Minibinder variants against the ribonuclease P protein component of Moraxella

The target was the ribonuclease P protein component from Moraxella.

Target sequence: MTSPQSTPPFCFTKAQRLLSPNDFKRVFDNPVKKIHSEHLLLFVQTGMPEQTHARLGLAITKKKVKLAVMRNRLKRLTREQFRHTAPMLGVVDVVLIVKKNYTKETDLHGELTHIFEKLSTLFPVDNSQ

Starting binder sequence: PFEFVKYMNESQTIEQMSLTFDLKEELRREGGPENERIIAILREYFLALFEQLLRIIAEEDNQ

Folding the sequences together gives this model.
């Protein structure tokens, strides 16, 4: 179980990961937004009161995406998109879910770009300057 | 309460999560005390669906 990390400037840090079952449960205990694409769903919850950074969780099952290489590709693309989006993103907790099987021909990068652009539009960083 | 949820497969669970969220949002936009009561029930259903998704994930990890 490895979790490859991208290098600076947009590193995906430990604090940016939604790590516990309780963290996931809180997102799904009345999420404030659903953002979708053809194959993907993103549920959004506001961050905890003391939270200073957005966090990302991934819910990808083996039954939905059977091949490990395909699961790992989605995880990598999602984490990269999240890392690039985080500077423009408010303090939210988000969980990505696969709603429909995808293939190697599916434009996952395009779907993720759409989802995270909408996310940052709806929940922009409070950049008071 | 939502005991039938434990027999749902992954695709059914995810579809119901999406539909339940959409209905909650529609009722919230309409407002009113009756809709608030229904929203509370749907919130409980949504959590049950999420717990079922977690069970499916946990079963796969134990295989």
């Amino acid at each position: 179980m490895t979790s490859p990390q991208s290098t600076p400037p947009f590193c995906f840090t430990k604090a940016q990961r939604l790590l516990s079952p309780n963290d996931f449960k809180r997102v799904f205990d009345n999420p404030v937004k659903k953002i979708h694409s053809e194959h993907l769903l993103l549920f959004v919850q506001t961050g905890m009161p003391e939270q200073t950074h957005a966090r990302l969780g991934l819910a990808i099952t083996k039954k939905k995406v059977k091949l490990a290489v395909m699961r790992n590709r989605l995880k990598r693309l999602t984490r990269e998109q999240f890392r690039h989006t985080a500077p423009m993103l408010g303090v939210v907790d988000v969980v990505l879910i696969v709603k429909k099987n995808y293939t190697k021909e599916t434009d996952l990068h395009g779907e993720l770009t759409h989802i995270f652009e909408k996310l940052s539009t709806l929940f922009p960083v409070d950049n008071s300057q | 309460p939502f005991e039938f949820v434990k027999y749902m497969n992954e695709s059914q669970t995810i579809e119901q999560m999406s539909l339940t969220f959409d209905l909650k949002e529609e009722l919230r936009r309409e407002g009113g005390p009756e809709n608030e009561r229904i929203i509370a029930i749907l919130r409980e259903y949504f959590l049950a669906l999420f717990e079922q998704l977690l069970r499916i994930i946990a079963e796969e990890d134990n295989q």

Nothing here was measured; every structure and outcome is a computed prediction.

Step 1. Next to the starting design, the F46M variant was predicted to bind better, and it became the incumbent. On binder helix 3, F46 had rested against target F28, P31 and F43, whereas methionine reached only F28. Elsewhere, binder R43 gained a hydrogen bond to the backbone of target D29, and binder E51 lost its salt bridge to target K25. These contacts did not clearly explain the gain, though a flexible side chain may have fitted more easily than a rigid ring.

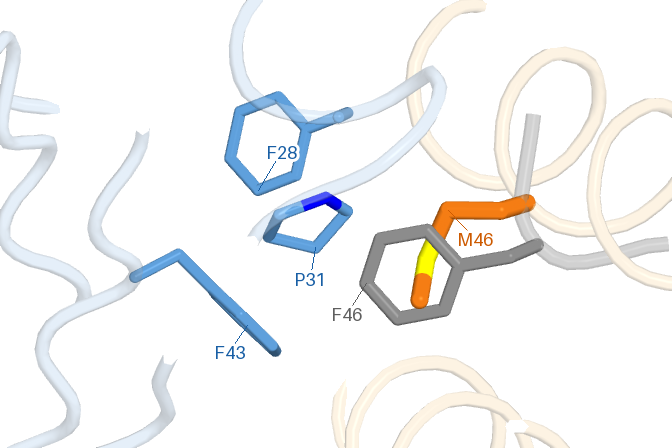
F46M, with the old side chain in gray, the new one in orange, and target F28, P31 and F43 in blue. Each close-up shows one of several predicted models, with close polar atoms joined by dashes; the text goes by what most predictions agree on, which may be fewer bonds.

Step 2. Under D22E, on helix 2, modelled binding was worse. Aspartate had formed a salt bridge with target K34, and the longer glutamate kept that bridge while also packing against the lysine. Nothing in those contacts accounted for the decline. The incumbent kept D22.

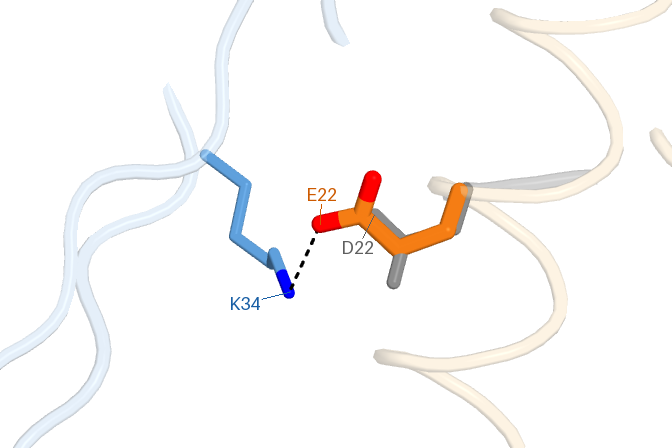
D22E beside target K34.

Step 3. Per the model, S18Y probably lowered affinity for the target. The helix 2 serine had hydrogen-bonded to target K34. Tyrosine bonded to both K34 and H36 of the target and lay against those residues and L41. The extra contacts brought no benefit and left the loss unexplained, and S18 stayed.

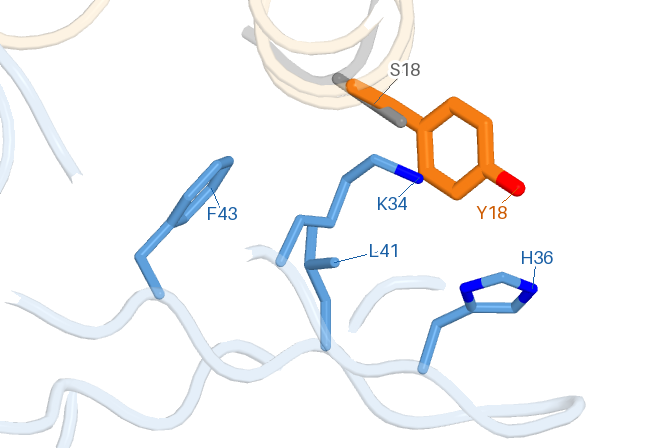
S18Y with target K34, H36, L41 and F43.

Step 4. As a result of M46Y, a great deal of predicted affinity was lost. Methionine had sat against target F28, but the tyrosine variant could not be placed reliably on the target, so its contacts were unknown. Since phenylalanine had also trailed methionine, this spot seemed to suit aromatic rings poorly, and burying a hydroxyl may have added to the cost. M46 was retained.

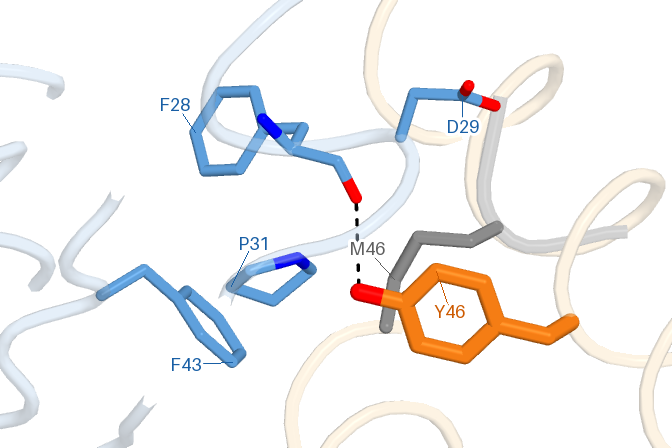
M46Y near target F28, D29, P31 and F43.

Step 5. When S11Y was introduced into helix 2, computed binding stayed about the same. Serine's hydrogen bond to target K64 gave way to packing between the tyrosine and that lysine. One modest interaction may simply have stood in for another, and the incumbent was unchanged.

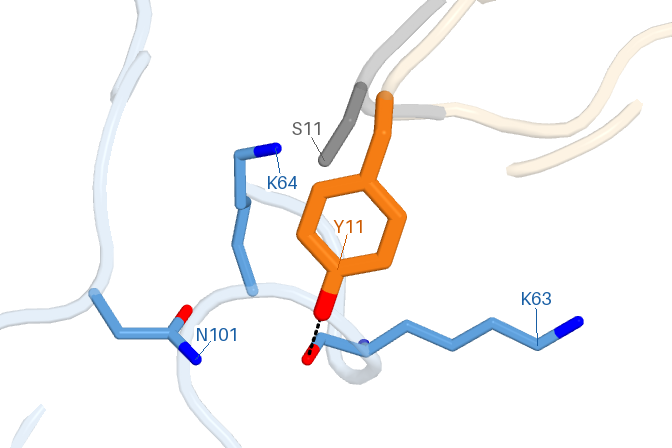
S11Y with target K63, K64 and N101.

Step 6. With E51Q, the binder was predicted to hold the target about as firmly. In the incumbent, this helix 3 glutamate only grazed target K25, and the neutral glutamine made no lasting contact with the target. Removing a charge that was hardly engaged presumably cost little. The replacement was not carried forward.

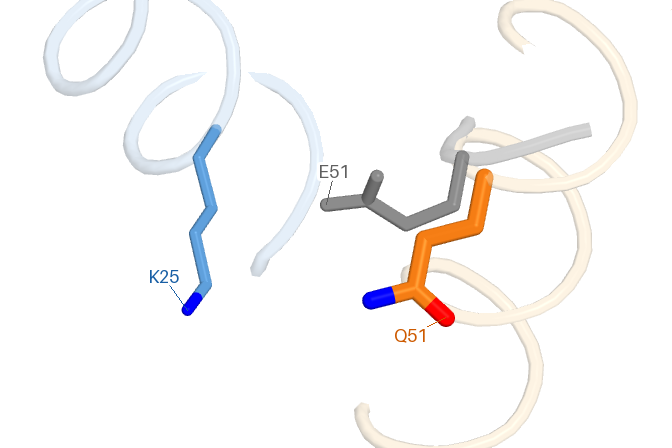
E51Q and target K25.

Step 7. Next to the incumbent, the L47Y variant bound worse in the model. Leucine, on helix 3, had leaned against target K25 and D29, while tyrosine touched only K25. The longer, flat ring perhaps could not follow the surface as the branched leucine did, and L47 remained.

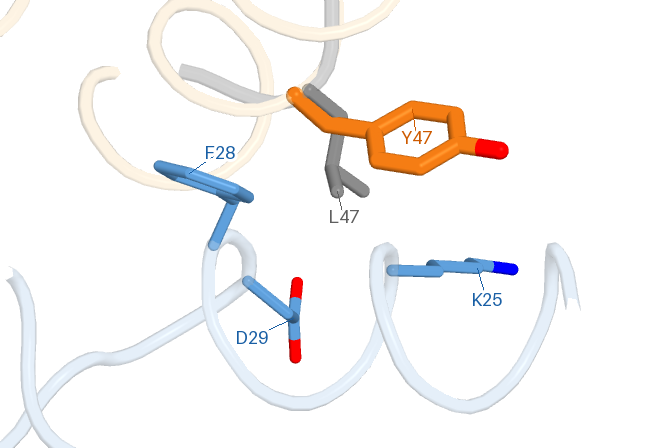
L47Y alongside target K25, F28 and D29.

Step 8. Under E60S, predicted binding was essentially unaffected. Near the end of helix 3, glutamate had lain along target loop residues T61, K62 and K63, with hydrogen bonds to the backbone of K62 and K63. Serine only brushed the loop. That so much contact could go without a clear penalty suggested it contributed little, perhaps because water competes well for exposed polar groups. The incumbent kept E60.

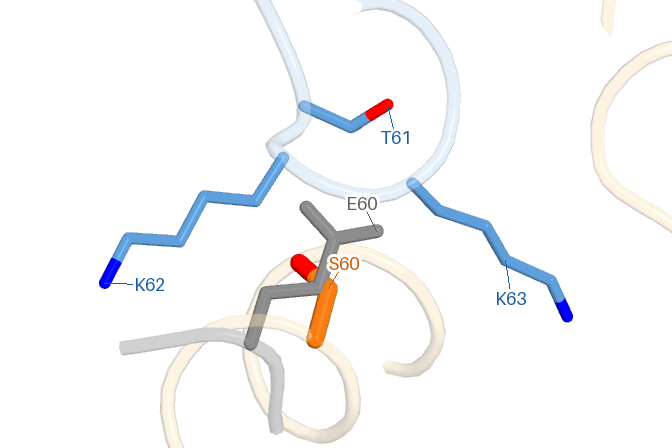
E60S with target T61, K62 and K63.

Step 9. Per the model, E10Q probably reduced affinity. The helix 2 glutamate had packed against target T61 and K64, hydrogen-bonding to T61 and to the backbone of K64. Glutamine preserved all of this except the backbone bond. As the two side chains are nearly the same size, the likely causes were that missing bond or the loss of negative charge beside a lysine-rich loop. The replacement was dropped.

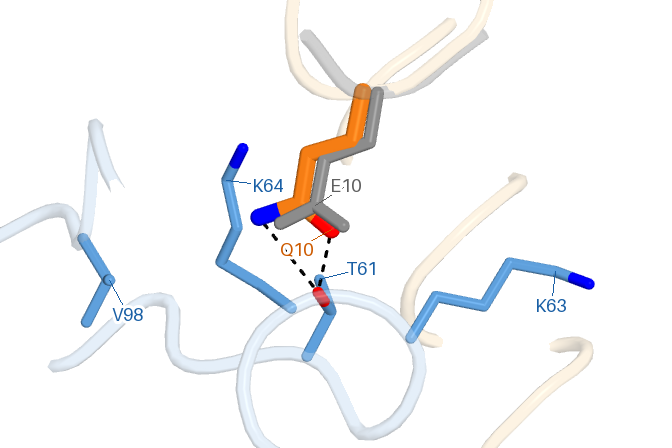
E10Q near target T61, K63, K64 and V98.

Step 10. As a result of F21Y, a great deal of predicted affinity was gained, and this variant, still carrying M46, became the incumbent. The helix 2 phenylalanine had nestled against target P31, V32, K33, K34 and F43. Tyrosine kept all of that packing and added hydrogen bonds to the backbone of V32 and K34. The likely explanation was that an already well-seated ring now offered a hydroxyl to polar backbone groups on the target strand.

Other contacts shifted too. Binder K24 met target N30 and bonded to the backbone of target P31, and binder L47 reached target F28. Binder M17 lost touch with target F43, and binder R43 gave up its bond to the backbone of target D29.

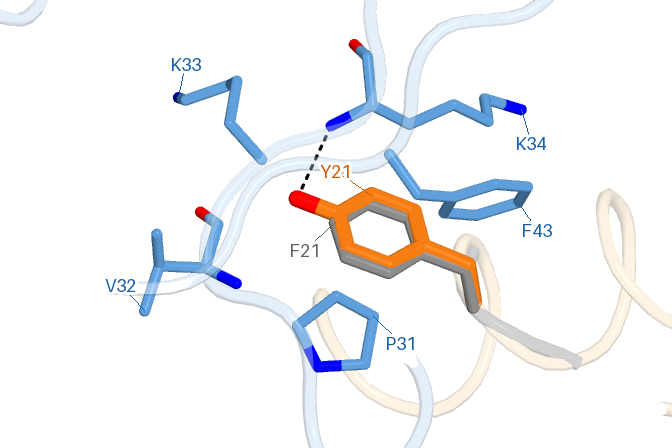
F21Y among target P31, V32, K33, K34 and F43.

Step 11. When E51D was introduced, modelled binding remained about the same. Where glutamate had made only glancing contact with target K25, aspartate formed a salt bridge. Together with the glutamine result, this suggested that the ion pair was worth little, as is common on solvent-exposed surfaces. E51 stayed.

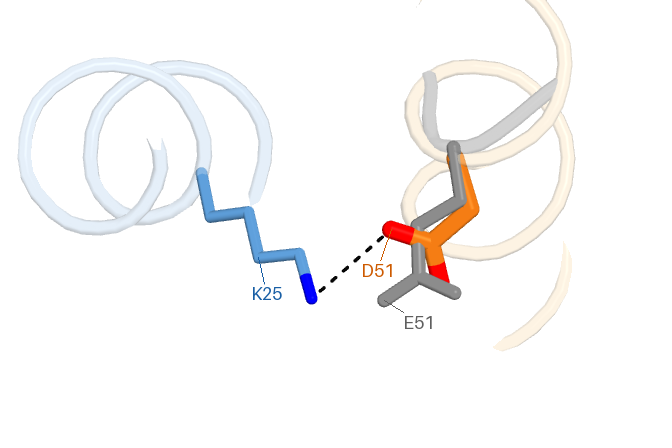
E51D beside target K25.

Step 12. With E10D, the binder was predicted to hold the target more firmly, and the replacement joined Y21 and M46 in the incumbent. Glutamate had hydrogen-bonded to target T61 and packed against T61 and K64. Aspartate kept the T61 interactions, touched target K63 and formed a salt bridge with K64. In addition, the backbone of binder S18 bonded to target K34, and binder I57 reached target I60. The shorter side chain apparently placed its charge better against the loop, a reading that also fitted the decline with neutral glutamine.

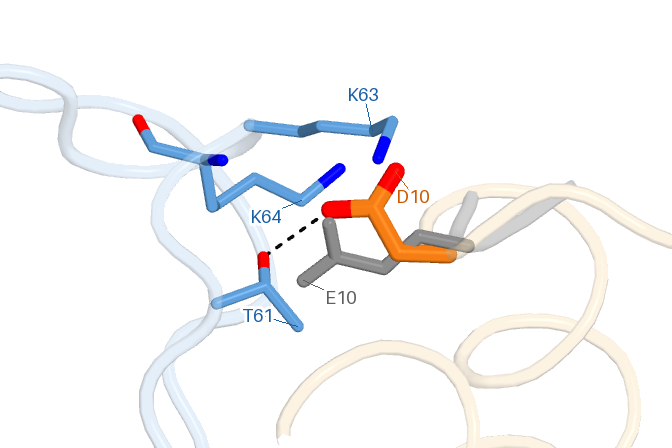
E10D with target T61, K63 and K64.

Step 13. Next to the incumbent, the S18W variant was computed to bind about equally well. Tryptophan traded serine's hydrogen bonds to target K34 for packing against target K34, H36, L41 and K99. Binder M17 and L53 also picked up target F43 and I97, respectively. The new packing may have offset the lost bonds, and tolerance of so large a ring argued against size alone as the trouble with tyrosine. S18 was kept.

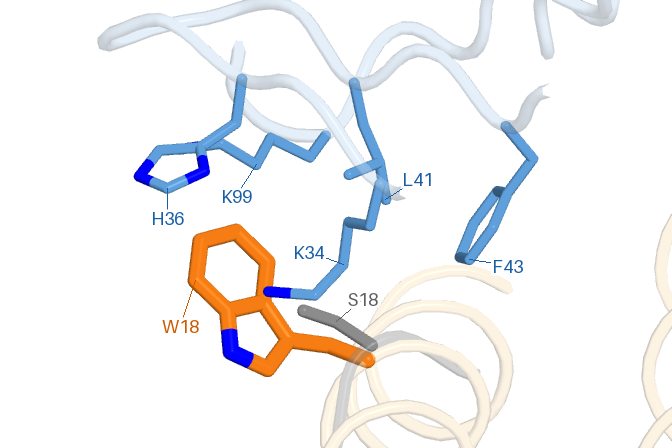
S18W among target K34, H36, L41, F43 and K99.

Step 14. Under S11Y, now in a binder carrying D10 and Y21, predicted binding was worse. The hydrogen bond to target K64 disappeared, tyrosine merely skimmed target K64 and K99, and binder I57 lost contact with target I60. In step 5 the ring had packed against K64, so the lack of that compensation may explain why the same replacement now carried a cost. It was not adopted.

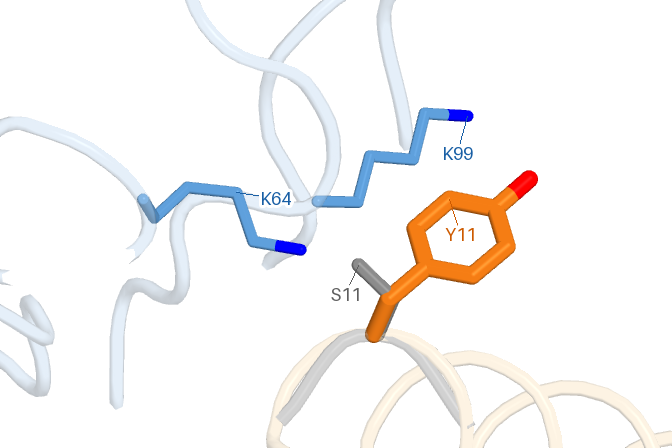
S11Y near target K64 and K99.

Step 15. Per the model, S11E probably left affinity about where it was. Glutamate lost serine's hydrogen bond and scarcely reached target K64, forming no salt bridge. General attraction to the positively charged loop might have made up the difference, though the contacts did not show this. The incumbent kept S11.

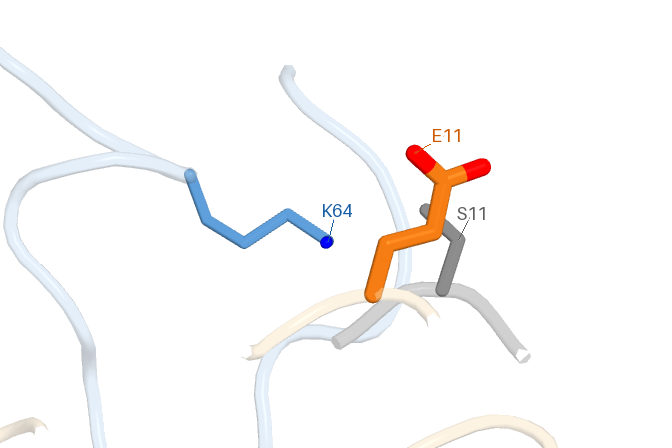
S11E and target K64.

Step 16. As a result of Y21W, predicted affinity was neither clearly gained nor lost. Tryptophan still packed against target P31, K33, K34 and F43, but no longer V32, and it hydrogen-bonded to the backbone of P31 instead of V32 and K34. Binder D61 also lost a salt bridge to target K62. Both tyrosine and tryptophan combine a ring with a hydrogen bond donor, which phenylalanine lacks, and that may be why they performed alike. Y21 remained.

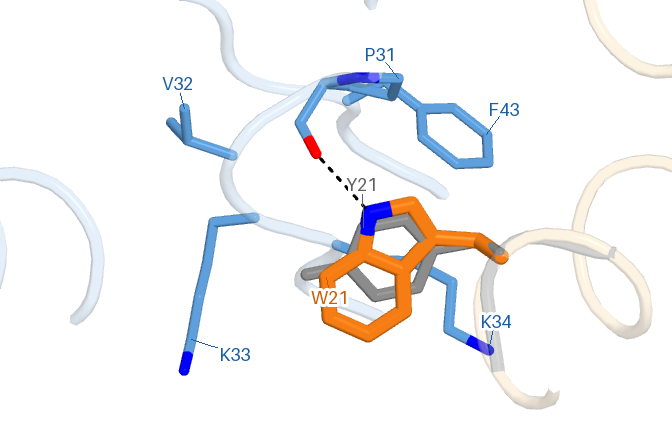
Y21W with target P31, V32, K33, K34 and F43.

Step 17. When D22E was introduced into this later incumbent, computed binding stayed about the same. As in step 2, glutamate preserved the salt bridge to target K34 and added packing against it, so the contacts did not explain why the outcomes differed. The extra length helped in neither setting, and D22 was retained.

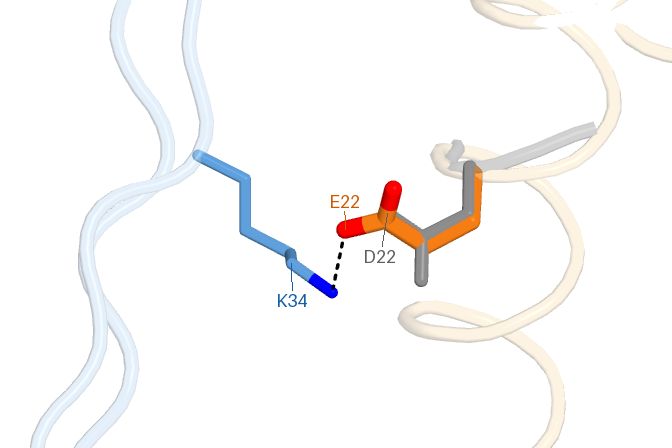
D22E next to target K34.

The best design overall was the incumbent from step 12. It carried E10D/F21Y/F46M and was predicted to bind far better than the starting design, with a confidently modelled interface.

Final binder sequence: PFEFVKYMNDSQTIEQMSLTYDLKEELRREGGPENERIIAILREYMLALFEQLLRIIAEEDNQ

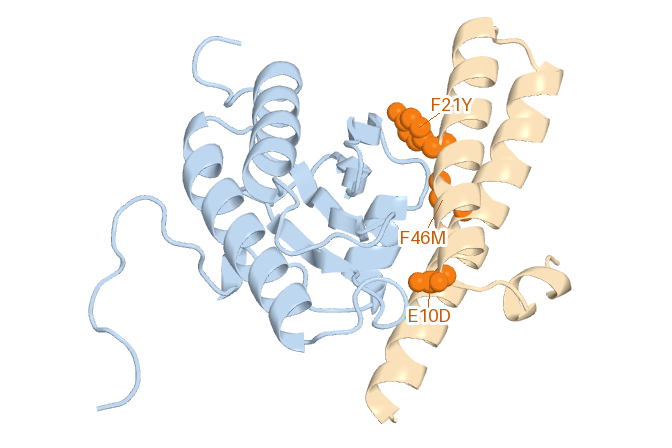
The whole final complex, with the target in pale blue, the binder in pale orange and the E10D/F21Y/F46M side chains as orange spheres.

For this target, the predictions favored above all an aromatic side chain with a hydrogen bond donor at binder position 21, where it could cover target P31 through K34 and F43 while bonding to the backbone. Tyrosine and tryptophan both served. At binder position 46, facing target F28, they favored flexible methionine. At position 10 they favored a short acidic side chain, able to engage target T61 and K64.

Around those positions, binder M17, L47 and F50 gathered on target F28, binder I14 lay against target I97 and K99, and binder I57 covered target A59 through T61. Binder D22 and R43 paired with target K34 and D29, respectively. Of these binder residues only L47 and D22 were varied, and neither was improved upon, so the case for the others rested on modelled contacts alone. Serine was sufficient at binder positions 11 and 18, while positions 51 and 60 tolerated losing their charge.

The predictions argued against aromatic rings at binder position 46, especially tyrosine, and against neutralizing position 10 or putting tyrosine at 18 or 47. Tyrosine at 11 and glutamate at 22 were neutral or harmful depending on the rest of the binder. Extra contact alone was a poor guide, and the favored replacements were modest ones that appeared to match a side chain's shape, donor group or charge to the patch of target it faced.